Interviewer: The target is an ASCH domain-containing protein from Bifidobacterium.

Target sequence: MTAKMRDEFAFLIRDGKKHYEIRAESLDGAQAIRYVSAIDGRELGMYRIGKASRRGRDDDDALICLAAISPDDFHDLFPRPEEGGPSILWVAEILEPITVEQLMEEKR

Starting minibinder: SDEAYRLYNAITKNPNLSQDELDYYFDIAVKAISSFDKEMEEVRKKGGADAAKKLAELDKKKDQYQTLLPMAHRKQMEQ

The two are predicted to dock like this:
Amino acid sequence: MTAKMRDEFAFLIRDGKKHYEIRAESLDGAQAIRYVSAIDGRELGMYRIGKASRRGRDDDDALICLAAISPDDFHDLFPRPEEGGPSILWVAEILEPITVEQLMEEKR
Amino acid sequence: SDEAYRLYNAITKNPNLSQDELDYYFDIAVKAISSFDKEMEEVRKKGGADAAKKLAELDKKKDQYQTLLPMAHRKQMEQ
């Protein structure tokens, strides 16, 4: 799965400060995620992810802590349902960095 | 911190945790992280000669709880 991400959030993953991918779009069945810069599309890293689950969008404090971003950034990305935002979000743990070569070898 | 260490032990060393106990430990970690974030914001606003040192100390304490979130979350999902 390929996803756009703000550079500063990708730095949090690299630095061990952010451990979860959170999206409105389904992560079901995804085993890896490839991040590209929202600004210029350059590679920001590729990671194995854990089993995706759903969480109610109204669980603000838990979601913000899992996302490891500011509350303001979180609310900008994921408005409340009464503001037209999603009612649920998909959550998956970000695990070890991987390469395309590693993924292709595992498929053999 | 002593609390983070006790949470780590409670989550990792008890194979028979109920869902209510896991939810409770997860909530403690969330509340601690939120509290440290609030305190760090106050230190940033106040500034001063020791601000960088205080922020580093708070961030280190916060990180102890941040690493507990995956541990608790994984066990919640195993139910």

Designer: All structures and binding changes here come from a model's prediction of each variant's interface, not from measurement.

Interviewer: What does F26W/H73S/M77I do to the starting binder?

Designer: It gives a predicted loss. In the starting binder, F26 on helix 2 rests against target R55, A62 and L66. On helix 3, H73 hydrogen-bonds to target Y20, and M77 lies against target K51 and S53. The variant cannot be placed reliably, so its contacts are unknown.

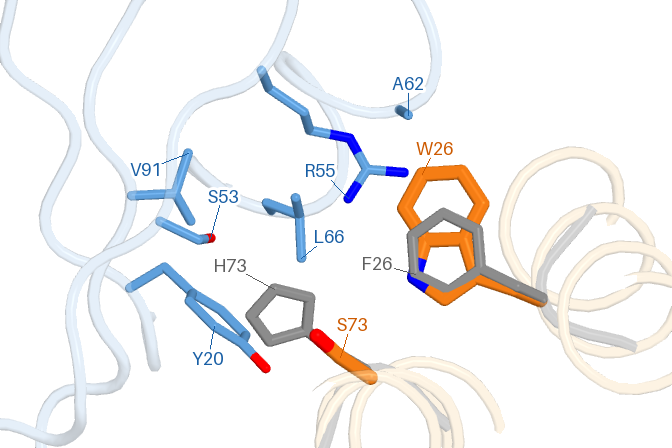
F26W and H73S overlaid on the earlier pose, with old side chains gray, new ones orange and target residues, including Y20, R55 and L66, blue. In every panel, a dashed line is a polar contact in that particular model; some don't hold up in repeat predictions, and the text doesn't count them.

Interviewer: What about V30P/L69W?

Designer: A large predicted loss, with no dependable binding geometry. Binder V30 normally touches target D61, A62 and C65, while binder L69 meets target C65 and L66. Proline may distort helix 2, and tryptophan may crowd the target helix.

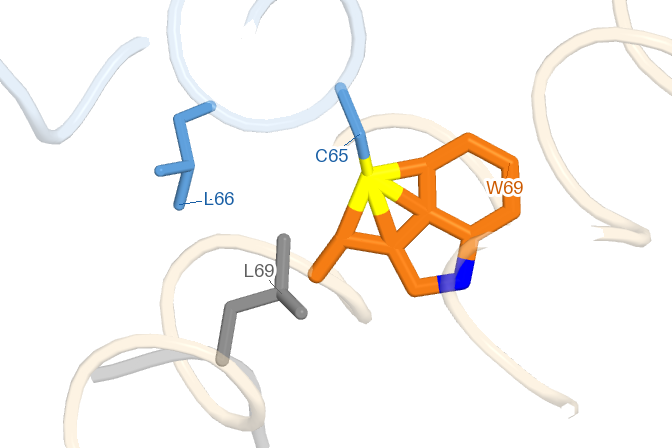
L69W beside target C65 and L66.

Interviewer: How does T67K/H73F fare?

Designer: It is predicted to be strongly deleterious. Binder T67 has no persistent target contact, whereas phenylalanine at 73 keeps a ring but cannot form histidine's hydrogen bond to target Y20. That may matter, though the variant's placement is too uncertain to tell.

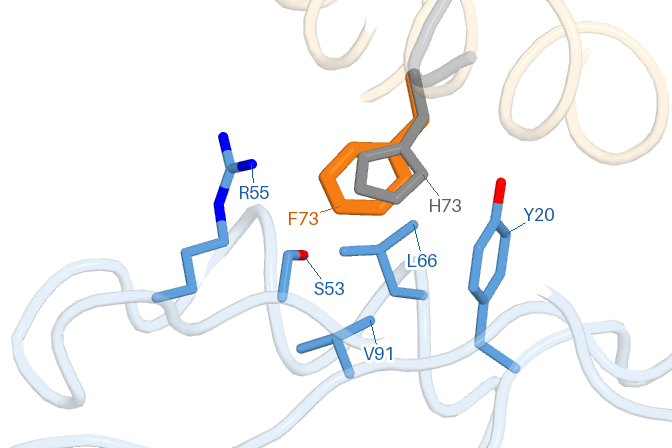
H73F among target Y20, S53, L66 and V91.

Interviewer: And P70L/H73Q?

Designer: The predicted loss is large. Binder P70 and H73 both lean on target Y20, and with both replaced, no convincing complex emerges. Glutamine can hydrogen-bond, but perhaps cannot stand in for histidine's flat ring.

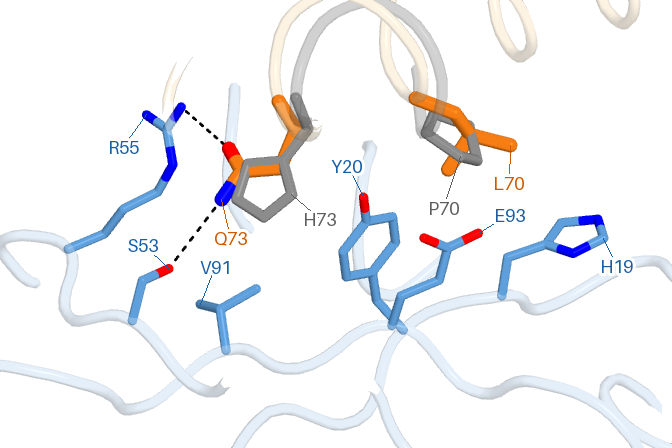
P70L and H73Q near target H19, Y20 and E93.

Interviewer: What happens with I28T/S34T?

Designer: A predicted gain makes this the current lead. Both edits lie on helix 2. Position 28 has no lasting target contact either way, and at 34, serine grazes target C65 while threonine also brushes target D61. Such faint contacts do not explain the gain.

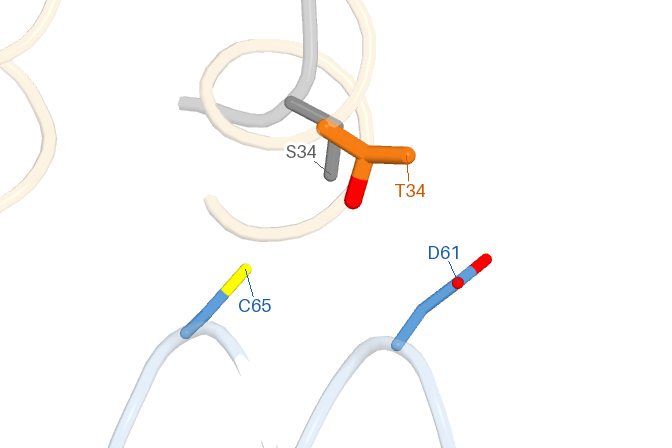
S34T beside target D61 and C65.

Interviewer: On that lead, what does F26R/D63T do?

Designer: It brings a large predicted loss, and the binder's position becomes uncertain. Threonine cannot keep the salt bridge from binder D63 to target K17. Arginine at 26 replaces an aromatic ring with a positive charge, which target R55 might repel.

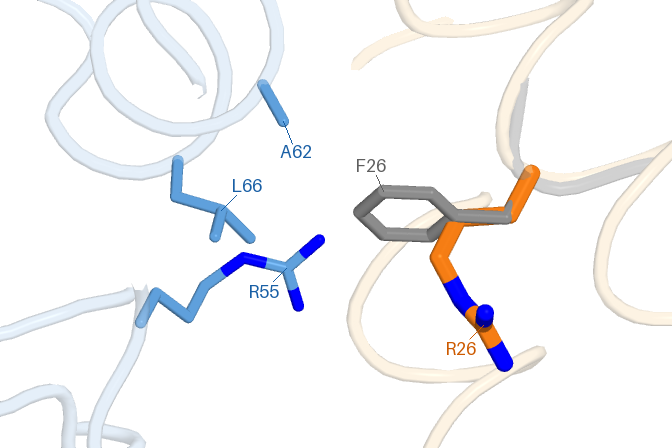
F26R overlaid on the earlier pose, near target R55, A62 and L66.

Interviewer: How about L69H/M77T?

Designer: That pair is predicted to be strongly deleterious, and its contacts cannot be assigned. Binder L69, against target C65 and L66, and binder M77, against target K51 and S53, both become more polar. That plausibly weakens their packing.

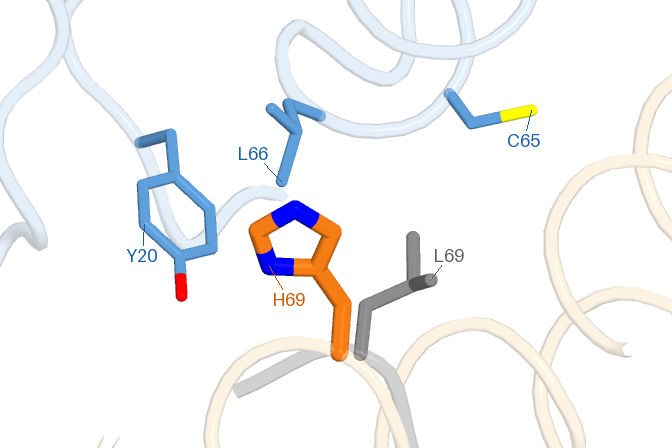
L69H overlaid on the earlier pose, near target Y20, C65 and L66.

Interviewer: What comes of I33W/M77W?

Designer: A large predicted loss. Binder I33 touches target C65, and tryptophan reaches target I64 and A68 as well. Binder W77 keeps methionine's partners, target K51 and S53. Elsewhere, binder P70 trades target H19 for E93, and binder Q66 settles against that histidine. The contacts offer no clear cause, but touching more residues evidently need not help.

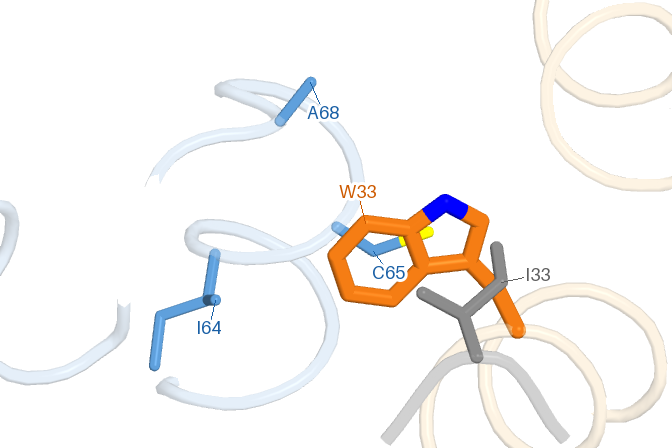
I33W with target I64, C65 and A68.

Interviewer: And Q66R/P70R?

Designer: It is predicted to be beneficial and becomes the current lead. Binder R70 keeps proline's packing against target H19 and Y20, adds a hydrogen bond to that histidine and reaches target E93. Binder R66 gives up glutamine's hydrogen bond to the target C65 backbone and sits near target K17, a like charge. The new contacts at 70 may outweigh a cost at 66, though neither edit appears alone.

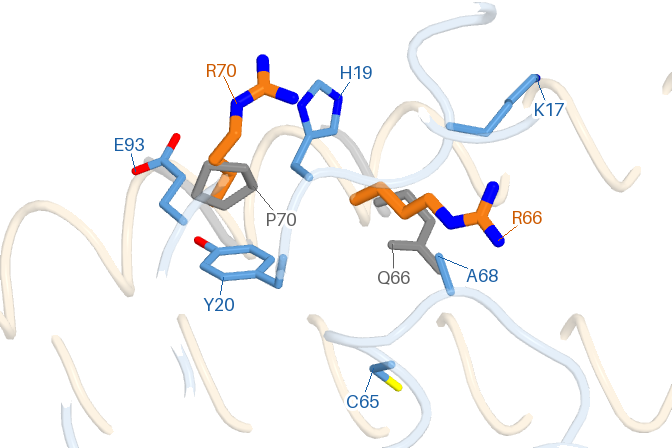
Q66R and P70R among target K17, H19, Y20, C65 and E93.

Interviewer: Where does F26Y/R74N land?

Designer: At a large predicted loss. Binder Y26 hydrogen-bonds to target R55, but of phenylalanine's packing partners it keeps only A62. Binder N74 exchanges a salt bridge with target E93 for hydrogen bonds to target Y20 and E93, and binder H73 loses its bond to that tyrosine. The new hydrogen bonds seem a poor trade for what is lost.

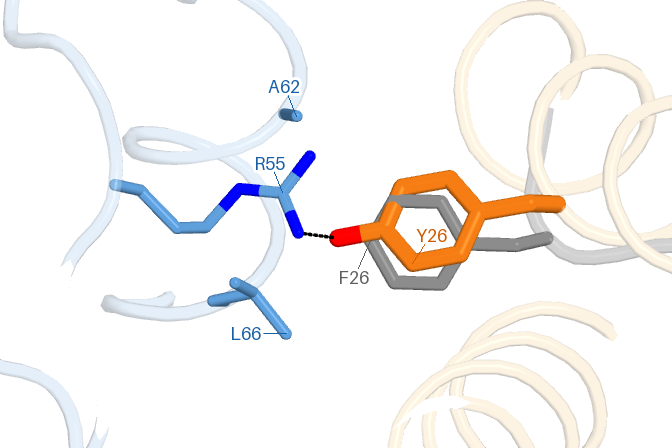
F26Y beside target R55, A62 and L66.

Interviewer: What about Q19R/D37M/R66Q?

Designer: This is a predicted gain, and all three edits pass into the current lead. On helix 2, D37 has no stable target contact, but methionine there nestles against target I64 and P71, plausibly extending the hydrophobic interface. Restoring binder Q66 removes the charge near target K17 and recovers the bond to the target C65 backbone. Binder position 19 stays out of the interface. The credit cannot be divided among them.

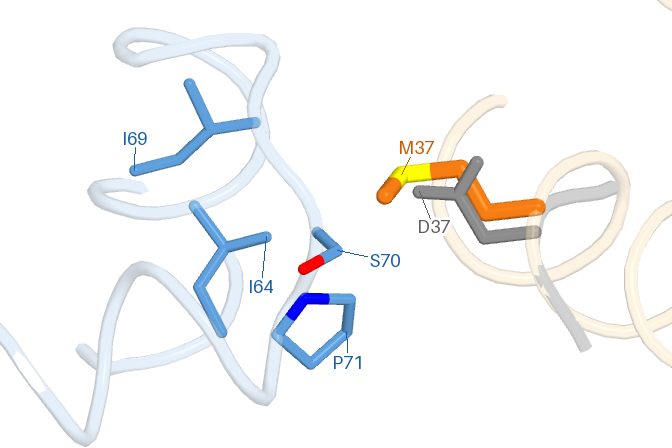
D37M near target I64, I69, S70 and P71.

Interviewer: How does F26I/Q66I compare?

Designer: It is predicted to be strongly deleterious. Binder I26 holds none of phenylalanine's contacts, perhaps for lack of reach. Binder I66 loses the bond to the target backbone and only skims target H19. Other contacts go too, including binder M37's with target I64 and binder R70's hydrogen bond to target H19.

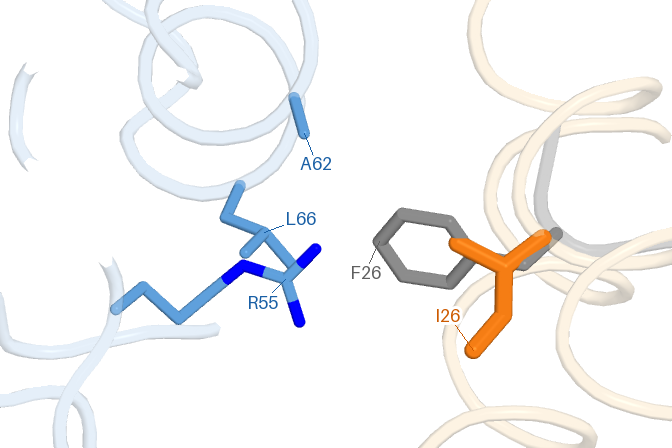
F26I with target R55, A62 and L66.

Interviewer: And D2N/K46A/G48D?

Designer: It is predicted to be neutral, so the current lead stays. These binder positions, in helix 1, helix 2 and a loop, make no sustained contact with the target before or after.

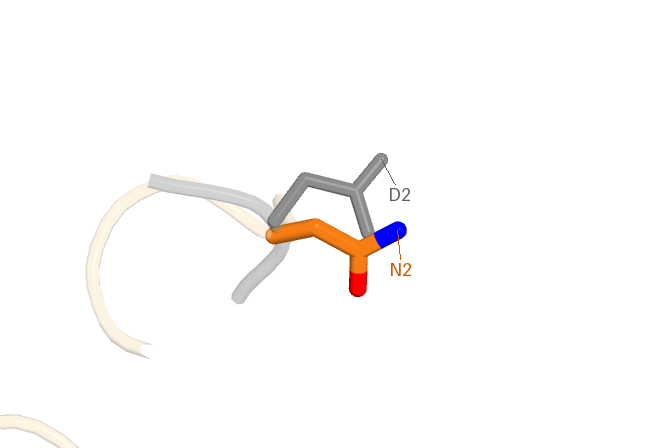
D2N, with no target residue close enough to show.

Interviewer: What does Q66Y/R70T/H73F give?

Designer: A predicted loss. Binder Y66 bonds to the target backbone at H19 instead of C65. Binder T70 lacks arginine's bond to target H19, though its backbone bonds to target Y20. Binder F73 lies against target Y20, L66 and V91 without histidine's hydrogen bond. Binder D63, R74 and M77 each shed some packing, so the new aromatic contacts may come at the expense of the fit along helix 3.

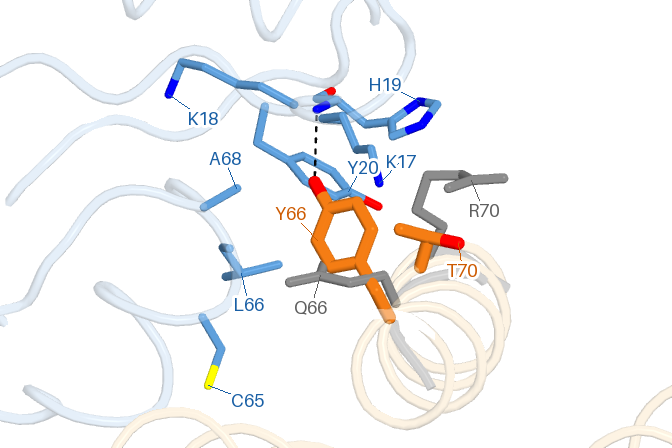
Q66Y and R70T among target H19, Y20, C65 and A68.

Interviewer: How about F26R/V30A/R70K?

Designer: The predicted loss is large, with no trustworthy placement. Binder F26 and V30 both cover the target helix around A62, and the edits probably thin that cover. Lysine at 70 keeps the charge but may not reproduce arginine's contacts with target H19 and Y20.

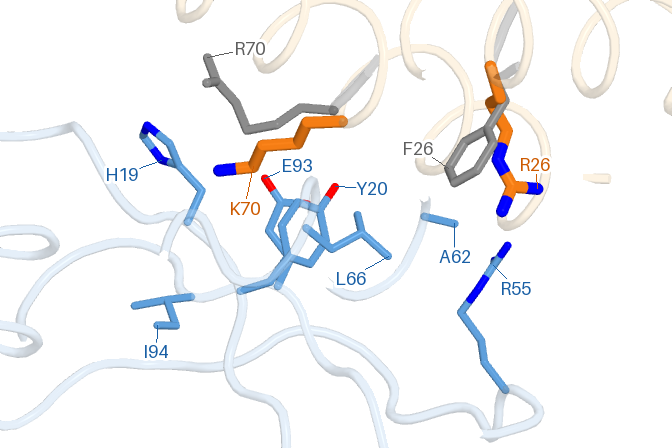
F26R and R70K overlaid on the earlier pose, near target H19, Y20, R55 and L66.

Interviewer: What is the effect of A10E/G48D?

Designer: Essentially no predicted change, and the edits are not kept. They add negative charges to binder helix 1 and a loop, where neither old nor new side chains engage the target.

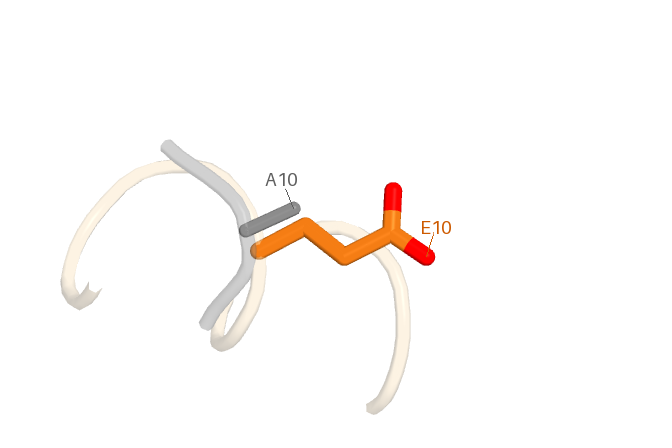
A10E, with no target residue near enough to draw.

Interviewer: And F26Y/I33M?

Designer: It is predicted to be deleterious. Binder Y26 again gains a hydrogen bond to target R55 while losing packing against target R55 and L66. Binder M33 touches target C65 as isoleucine does, but binder V30 loses that cysteine and binder M37 loses target P71. Accommodating the hydroxyl or the longer methionine may shift helix 2.

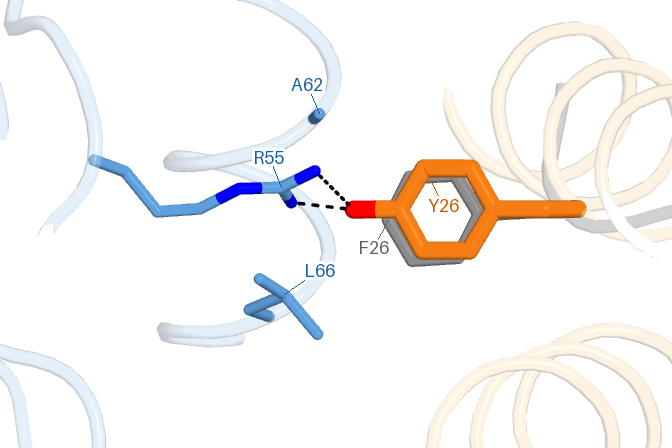
F26Y near target R55, A62 and L66.

Interviewer: What happens with R70P/R74V?

Designer: There is a large predicted loss. Proline at binder position 70 still packs against target H19 and Y20 but cannot supply arginine's hydrogen bond. Binder V74 only grazes target E93, with the salt bridge gone. Losing both polar links probably loosens this end of helix 3.

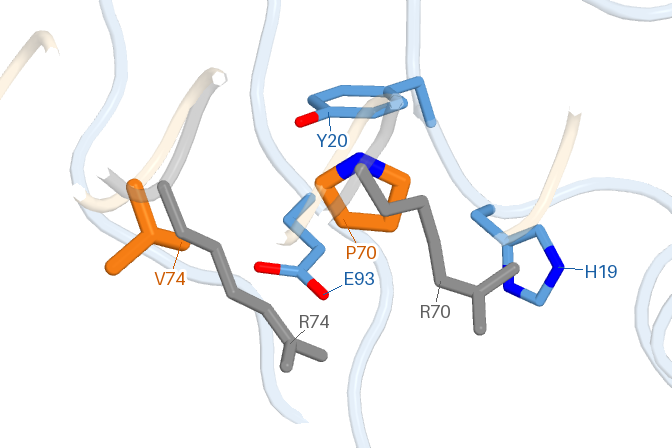
R70P and R74V beside target H19, Y20 and E93.

Interviewer: Which design comes out best overall?

Designer: The one carrying Q19R/I28T/S34T/D37M/P70R, with a large predicted gain over the start and a confidently modelled interface.

Its sequence: SDEAYRLYNAITKNPNLSRDELDYYFDTAVKAITSFMKEMEEVRKKGGADAAKKLAELDKKKDQYQTLLRMAHRKQMEQ

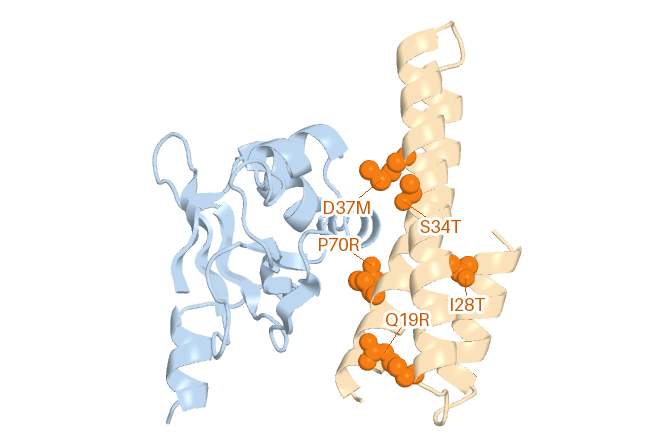
The whole final complex, with the target pale blue, the binder pale orange and side chains that differ from the start as orange spheres.

Interviewer: What does this target want from a binder?

Designer: The predictions favor hydrophobic packing along the target helix from D61 to L66 and its neighbours. The binder supplies it with phenylalanine at 26, valine at 30, isoleucine at 33 and leucine at 69. Methionine at 37 extends it toward target P71, while methionine at 77 covers target K51 and S53.

On binder helix 3, they favor specific polar partners: aspartates at 59 and 63 for target K17, glutamine at 66 for the target C65 backbone, arginine at 70 for target H19, histidine at 73 for target Y20 and arginine at 74 for target E93.

Because the edits come in groups, each preference is an inference. With that caution, the predictions argue against replacing binder F26 or H73, even with another aromatic residue, against tryptophan or polar side chains at the hydrophobic positions, and against giving up the salt bridges.